User: The target is potassium voltage-gated channel subfamily H member 3 from an arachnid, possibly just one domain, and the binder is a nanobody.

Target sequence: MDAAIFIRVVPRHDSNFVLGNAQVPHLYPIVYCSDGFCDLTGFPRAQIMQKGSACTFLYGPETKEEHKQEIERALEKKMEHKLEVLLYKKGATAPFWCLLDIVPIKNEKHENVLFLVSTKDITKSKTDEMEMDDDGEDNGS

Starting nanobody: QVQLVESGGGLVQAGGSLRLSCAASGSVSGILVMGWYRQAPGKQRELVAAIFDDGSITYADSVKGRFTLSRDNAKNTVYLQMNSLKPEDTAVYYCNVVKNMLYWGQGTQVTVSS

Structure prediction before any mutation:
Amino acid sequence: MDAAIFIRVVPRHDSNFVLGNAQVPHLYPIVYCSDGFCDLTGFPRAQIMQKGSACTFLYGPETKEEHKQEIERALEKKMEHKLEVLLYKKGATAPFWCLLDIVPIKNEKHENVLFLVSTKDITKSKTDEMEMDDDGEDNGS
Amino acid sequence: QVQLVESGGGLVQAGGSLRLSCAASGSVSGILVMGWYRQAPGKQRELVAAIFDDGSITYADSVKGRFTLSRDNAKNTVYLQMNSLKPEDTAVYYCNVVKNMLYWGQGTQVTVSS
Repeated sequence: MDAAIFIRVVPRHDSNFVLGNAQVPHLYPIVYCSDGFCDLTGFPRAQIMQKGSACTFLYGPETKEEHKQEIERALEKKMEHKLEVLLYKKGATAPFWCLLDIVPIKNEKHENVLFLVSTKDITKSKTDEMEMDDDGEDNGS
Repeated sequence: QVQLVESGGGLVQAGGSLRLSCAASGSVSGILVMGWYRQAPGKQRELVAAIFDDGSITYADSVKGRFTLSRDNAKNTVYLQMNSLKPEDTAVYYCNVVKNMLYWGQGTQVTVSS
């Protein structure tokens, strides 16, 4: 049955993700980042490859502490978790809405060896949703 | 299963050169990253250089301009040419492959004497 949990790295037209080494506690250092992740976040690959897969370098003033704790808990507890969180691209003063999906990857011995952390900018969907429900969003994105 | 065979380490004077190689064998399709990490005594393992599935190469700032990573795709082998070596480059160098999981070589010692 799943003799190895394949990396759920999906080379899709909008693949924006990193892989972290799940066996280094607290840091979960990034061991791969997709071109899409570099493009989305605005960070060069060399800088991303020096960071942890919790992606705390994307946090900023409007990033809720509750969401930071959700991310940390998912990694610490080795749980699949998906959340919508406000994050910041390199040099940005305004956040973007990120759909963040954390997936533990296990080897054939069922040991968690990698975290797949996928990102998607959903700011446009949030903006479109607000325009449909309420026409009050005029400069927040 | 991926097996990694490293070679090329050793003792060298500061300013000298070494060339490390790492050959991957076994289930080698779908490799996302091949590269090198290093670990000095009492320090955490750190990235040195990596080549990605799209062919792009990333270097740690501390080695940029001195080290060159290259890959022979036919042999699934990466080479790390290390020039202008410094005592701070002394470490065990580990080959790394990322595919469906992390694969590590046994490590090869590089010692740079001052």

How does this design sit?

Model: With each chain numbered sequentially, the binder's CDR1 residues Leu32 and Val33 lie against target Tyr32. In CDR2, Phe52 meets target Tyr32, Arg45 and Met49, while Asp54, Ser56 and Thr58 gather around target Arg45. In CDR3, Val98 and Leu102 rest on target strands near Val31.

Every structure and outcome here is predicted by computation, with nothing measured. Each mutant is built on and compared with the reference, the best design so far.

User: What does Leu32Gln + Thr58Val + Tyr59Arg do?

Model: It ranks far worse, with no reliable pose. Leu32 packs against target Ile7 and Tyr32, which polar glutamine may suit poorly. Arginine in CDR2 also adds positive charge near target Arg45, so the cause is uncertain.

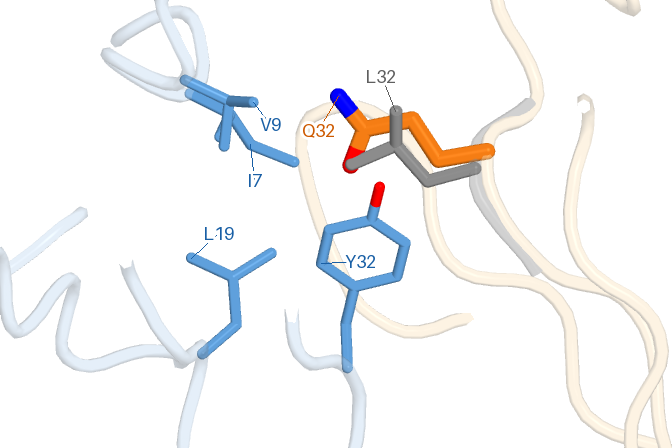
Leu32Gln overlaid on the reference pose near target Ile7 and Tyr32, with the old side chain gray, the new one orange and target residues blue. Only one of the repeated predictions is pictured each time, with dashes for its possible hydrogen bonds; the text follows the consensus of the predictions, so the two can differ.

User: And Thr58Ile + Tyr59Arg + Leu102Lys?

Model: This scores far below the reference, and its placement is uncertain. Leu102 covers target Asn21, Val31 and Leu114, a mostly nonpolar patch where burying lysine could be costly. Tyr59Arg, at a position that only grazes target Ala46, is common to both mutants so far.

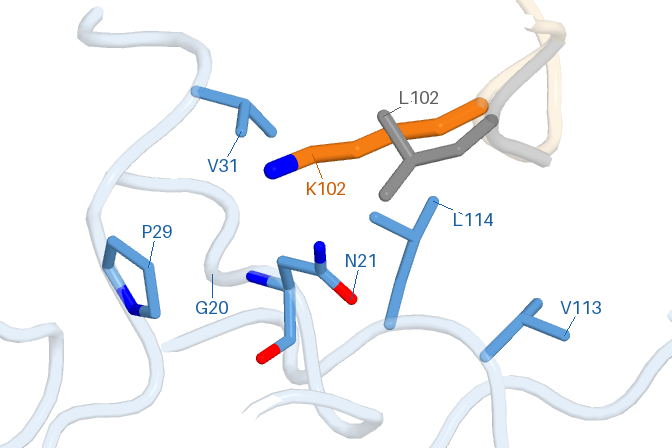
Leu102Lys overlaid on the reference pose near target Asn21, Val31 and Leu114.

User: What about Asp54Ser + Tyr59Leu + Leu102Met?

Model: Predicted affinity is much lower, and no dependable pose emerges. Serine cannot keep Asp54's salt bridge to target Arg45, and flexible methionine may fit the Val31 patch less snugly than leucine. The three effects cannot be separated.

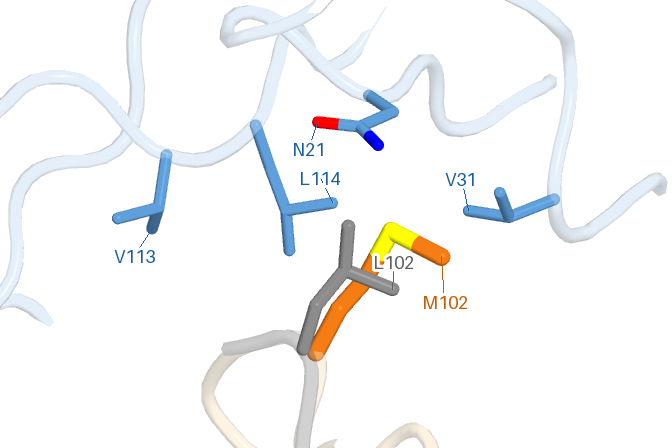
Leu102Met overlaid on the reference pose beside target Val31 and Leu114.

User: How does Ser29Phe + Met101Leu + Leu102Glu fare?

Model: It ranks much worse and is not placed with confidence. Ser29 has no lasting target contact, while Met101 leans on target Asn107. Glutamate's charge facing target Val31 and Leu114 is a plausible culprit.

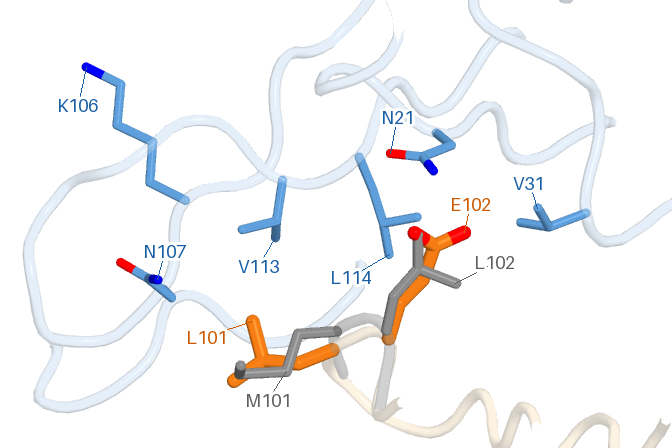
Leu102Glu and Met101Leu overlaid on the reference pose near target Val31, Asn107 and Leu114.

User: And Val28Thr + Thr58Ile?

Model: This ranks better and becomes the reference. Position 28 has no regular target contact before or after. Thr58 lay against target Arg45 and Ala46, whereas Ile58 meets Ala46 and Met49. The larger nonpolar side chain probably suits that helix face, though it is not tested alone.

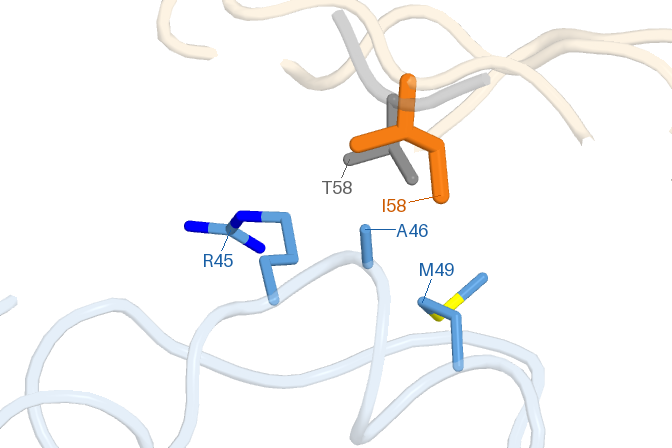
Thr58Ile beside target Arg45, Ala46 and Met49.

User: What happens with Val98Ser + Asn100Gly?

Model: The modelled interaction gets far weaker, leaving the pose in doubt. Serine gives up the nonpolar surface that Val98 presents to target Val31. Asn100 only brushes target Asp2, Ile105 and Leu114, but glycine might loosen CDR3.

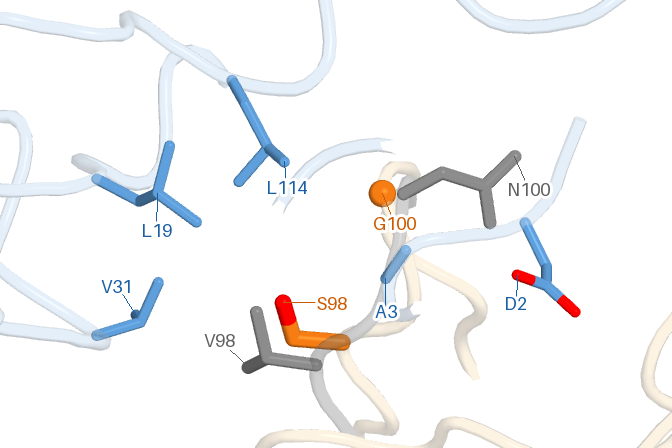
Asn100Gly and Val98Ser near target Asp2, Val31 and Leu114.

User: And Val33Ala + Met34Arg?

Model: It scores about level, so neither replacement is kept. Position 33 trades a faint touch on target Val31 for one on Tyr32, and position 34 makes no sustained contact either way. The binder's Asp53 gains a hydrogen bond to target Tyr32, with no evident net benefit.

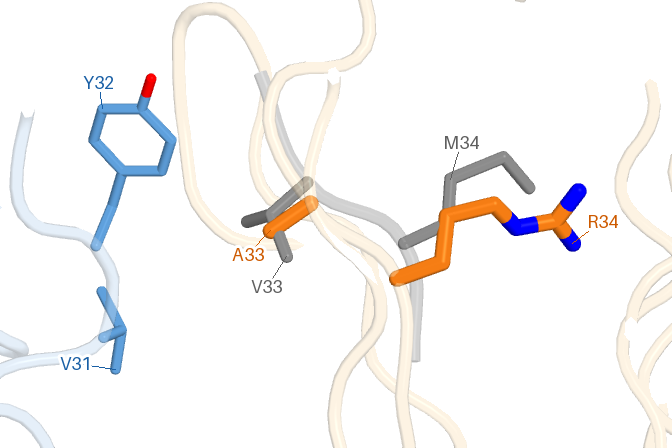
Val33Ala and Met34Arg with target Val31 and Tyr32.

User: How about Leu32Met + Leu102Tyr?

Model: That ranks far below the reference, without a trustworthy pose. Both leucines pack at the interface, one against target Ile7 and Tyr32, the other around Val31. Methionine and tyrosine keep much of the nonpolar character, which suggests that shape matters at one site or both.

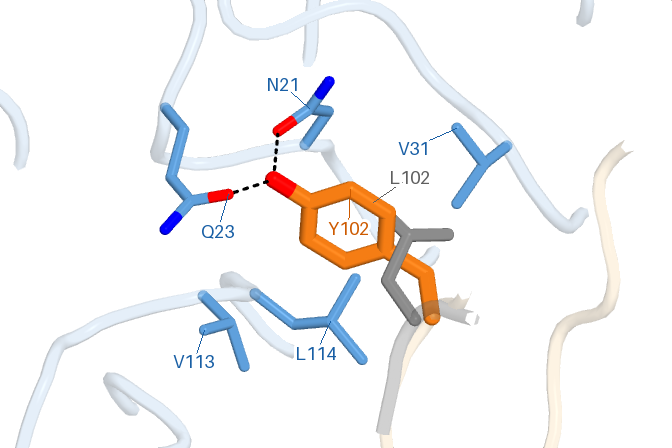
Leu102Tyr beside target Asn21, Val31 and Leu114.

User: What does Met101Leu + Leu102Glu give?

Model: Predicted affinity is far lower, with no settled pose. Met101 now lies along target Lys106 and Asn107, and Leu102 still covers Val31 and Leu114. The pair does harm without Ser29Phe, perhaps by burying a carboxylate.

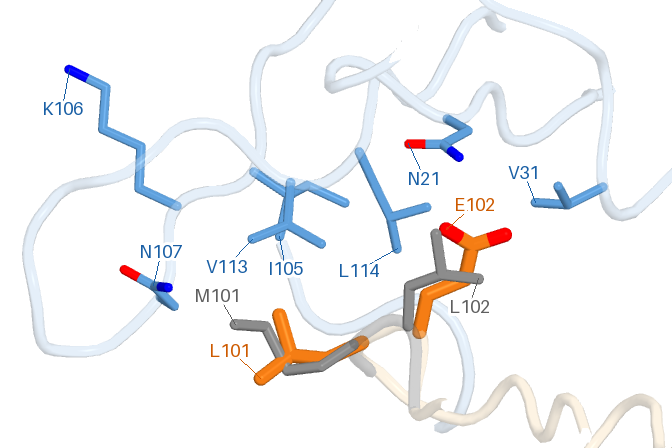
Leu102Glu and Met101Leu overlaid on the reference pose near target Val31, Lys106 and Asn107.

User: And Phe52Trp + Asp53Ala?

Model: It scores much worse, and no convincing complex forms in the prediction. Tryptophan may crowd the space Phe52 fills among target Tyr32, Arg45 and Met49. Alanine also removes Asp53's salt bridge to target Arg12.

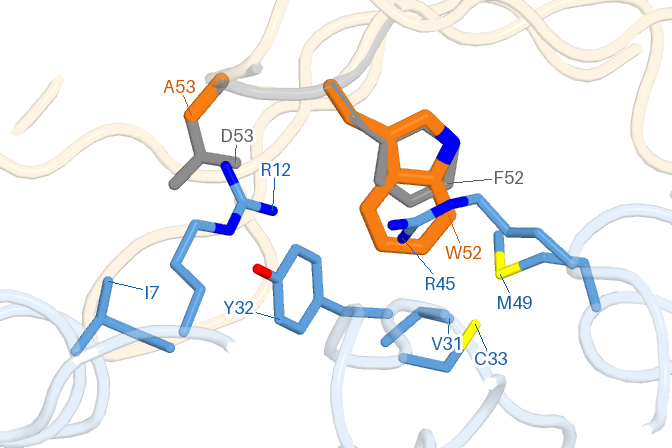
Phe52Trp and Asp53Ala overlaid on the reference pose near target Arg12, Tyr32 and Met49.

User: What about Met34Arg + Met101Gly?

Model: The modelled interaction gets stronger, and both replacements enter the reference. Arg34, like methionine, has no consistent target contact. Gly101 gives up packing on target Lys106 and Asn107 and just skims Val113 and Leu114. The contacts do not explain the gain, though glycine might let CDR3 settle more comfortably.

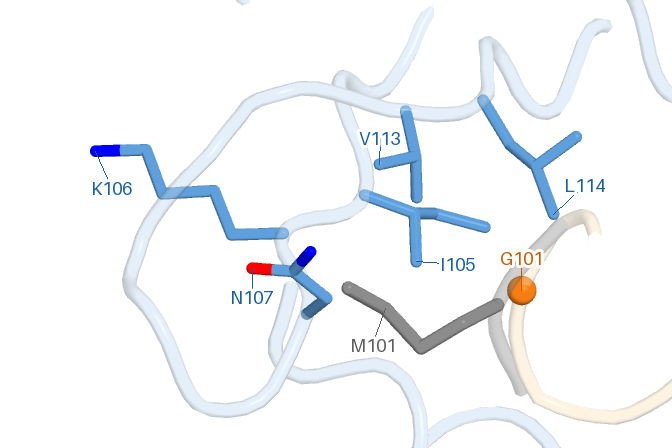
Met101Gly near target Lys106, Asn107, Val113 and Leu114.

User: And Ser56Arg + Asn100Ala?

Model: The ranking is essentially unchanged, and the reference stays. Ser56's hydrogen bond to target Arg45 gives way to a salt bridge with Asp35, but Arg56 also sits near Arg45's like charge. Ala100 loses asparagine's packing on target Ala3 and Ile7, only grazing Ile105 and Leu114. Gains and losses may cancel.

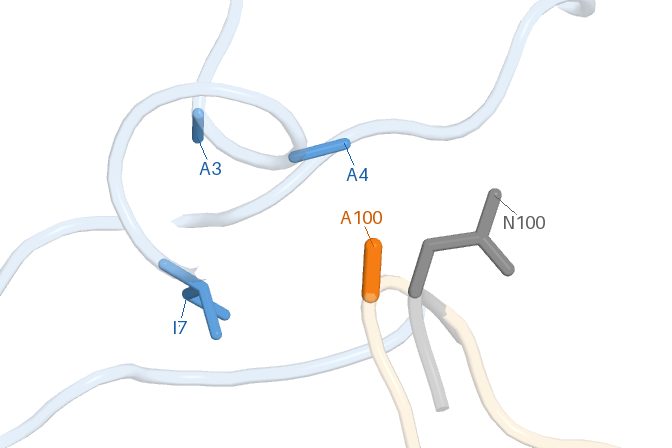
Asn100Ala near target Ala3 and Ile7.

User: How does Leu32Val + Val33Ile + Asn100Asp do?

Model: It ranks far worse, with an unreliable pose. Both CDR1 residues rest on target Tyr32, so shortening one and lengthening the other could spoil the fit. Aspartate also brings charge to nonpolar target Ala3 and Ile7.

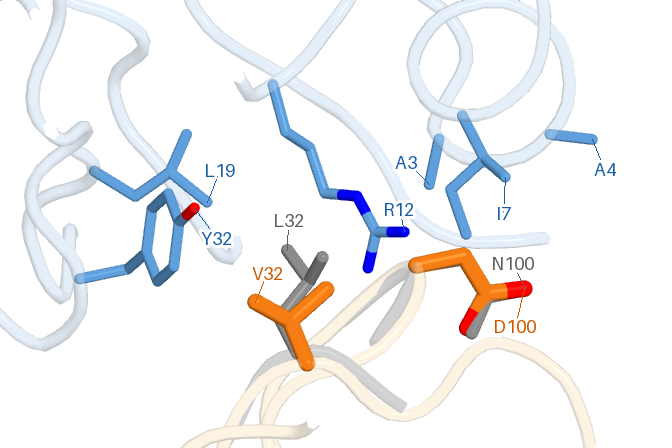
Asn100Asp and Leu32Val overlaid on the reference pose near target Ala3, Ile7 and Tyr32.

User: And Val98Tyr + Asn100Leu?

Model: This scores far below the reference and cannot be placed reliably. Tyrosine may be too large where Val98 meets target Val31. Since serine also appears in a much poorer mutant, valine's size may matter, but both come with a change to Asn100.

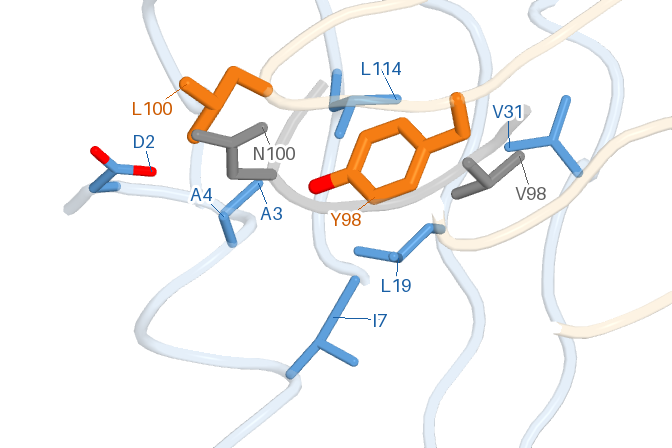
Asn100Leu and Val98Tyr near target Ala3, Ile7 and Val31.

User: What about Asp54Asn + Lys99Phe + Leu102Ile?

Model: Predicted affinity is higher, and all three join the reference. Asp54 paired with target Arg45 but sat near negative Asp35; neutral Asn54 gives up the salt bridge and hydrogen-bonds to Asp35. Lys99 hardly reached target Phe6, whereas Phe99 packs against the nonpolar helix face of Ala3, Phe6 and Ile7. Ile102 keeps leucine's partners.

Nearby, the binder's Leu32 gains target Phe6, Asp53 packs against and hydrogen-bonds to target Tyr32, and Asn100 leaves target Ala3. Better packing and less repulsion plausibly both help.

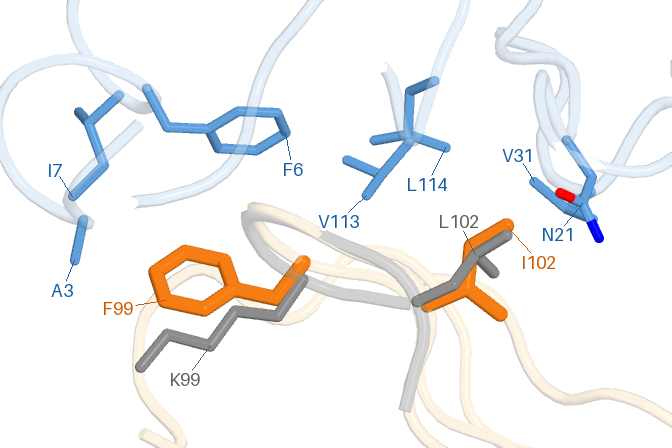
Leu102Ile and Lys99Phe with target Ala3, Phe6, Ile7, Val31 and Leu114.

User: And Phe52Asp + Asn100Leu + Ile102Arg?

Model: The modelled interaction is much weaker, with no credible pose. Charges replace nonpolar side chains against both target Met49 and Val31. Leucine also cannot make Asn100's side-chain hydrogen bonds, and the reference has one from that residue to the backbone of target Met1.

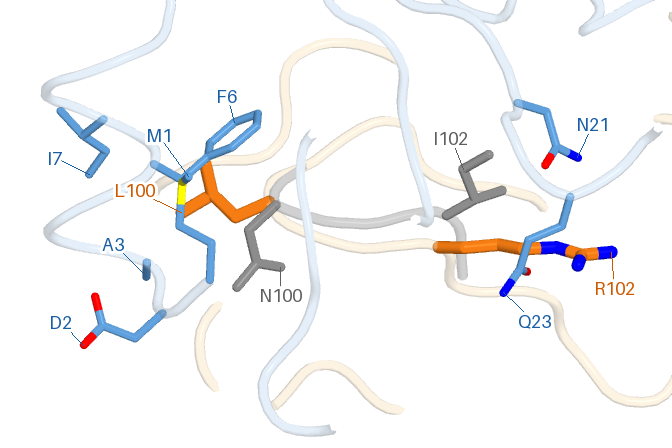
Asn100Leu and Ile102Arg overlaid on the reference pose near target Met1, Phe6 and Asn21.

User: What does Val33Leu + Gly101Leu + Ile102Leu do?

Model: It ranks far worse, and its pose is uncertain. Leu102 served in earlier references, so suspicion falls on added bulk at position 33 against target Tyr32, or at 101 near target Val113 and Leu114.

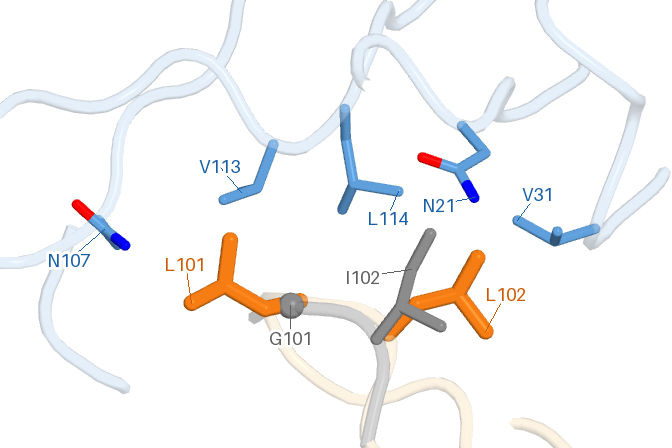
Ile102Leu and Gly101Leu overlaid on the reference pose near target Val31, Val113 and Leu114.

User: And Leu32Arg + Ser56Asn?

Model: It scores far lower, lacking a dependable pose. Ser56 by now makes only slight contact with target Arg45, while Leu32 packs on target Phe6 and Tyr32. Losing that nonpolar fit seems the likelier cause.

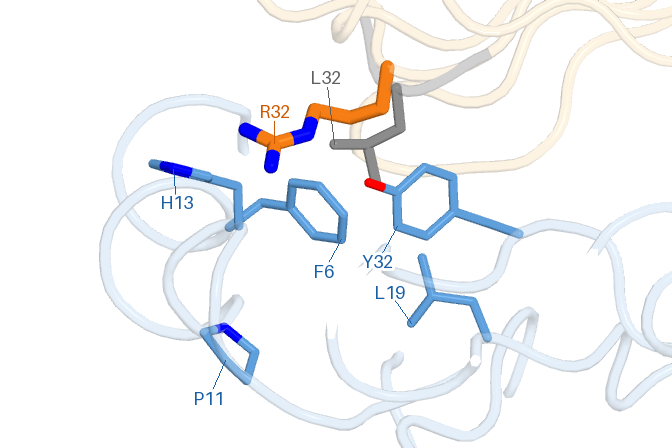
Leu32Arg overlaid on the reference pose near target Phe6 and Tyr32.

User: Which design is best overall?

Model: The one carrying Val28Thr + Met34Arg + Asp54Asn + Thr58Ile + Lys99Phe + Met101Gly + Leu102Ile. It ranks far better than the start, with a confidently predicted interface.

Final nanobody: QVQLVESGGGLVQAGGSLRLSCAASGSTSGILVRGWYRQAPGKQRELVAAIFDNGSIIYADSVKGRFTLSRDNAKNTVYLQMNSLKPEDTAVYYCNVVFNGIYWGQGTQVTVSS

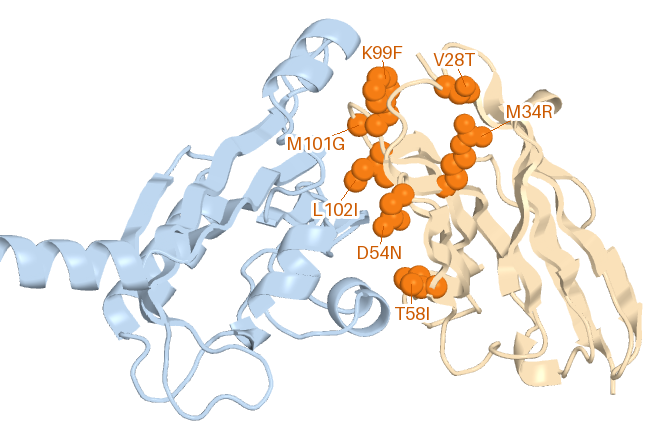
The whole final complex, with the target pale blue, the binder pale orange and side chains that differ from the start as orange spheres.

User: What does this target want from a binder?

Model: The predictions favor well-fitted nonpolar side chains: Leu32 and Phe52 around target Tyr32, Ile58 by target Ala46 and Met49, Phe99 on the target's Phe6 helix, and Val98 with leucine or isoleucine at 102 over target Val31. Polar support comes from Asp53 to target Tyr32, neutral Asn54 to target Asp35, and Asn100 to the target backbone, with tiny glycine beside it at 101.

They disfavor charge at binder positions 32, 52 and 102, and bulkier rings at 52, 98 and 102. Because replacements always come in groups, these preferences remain inferences about any single position.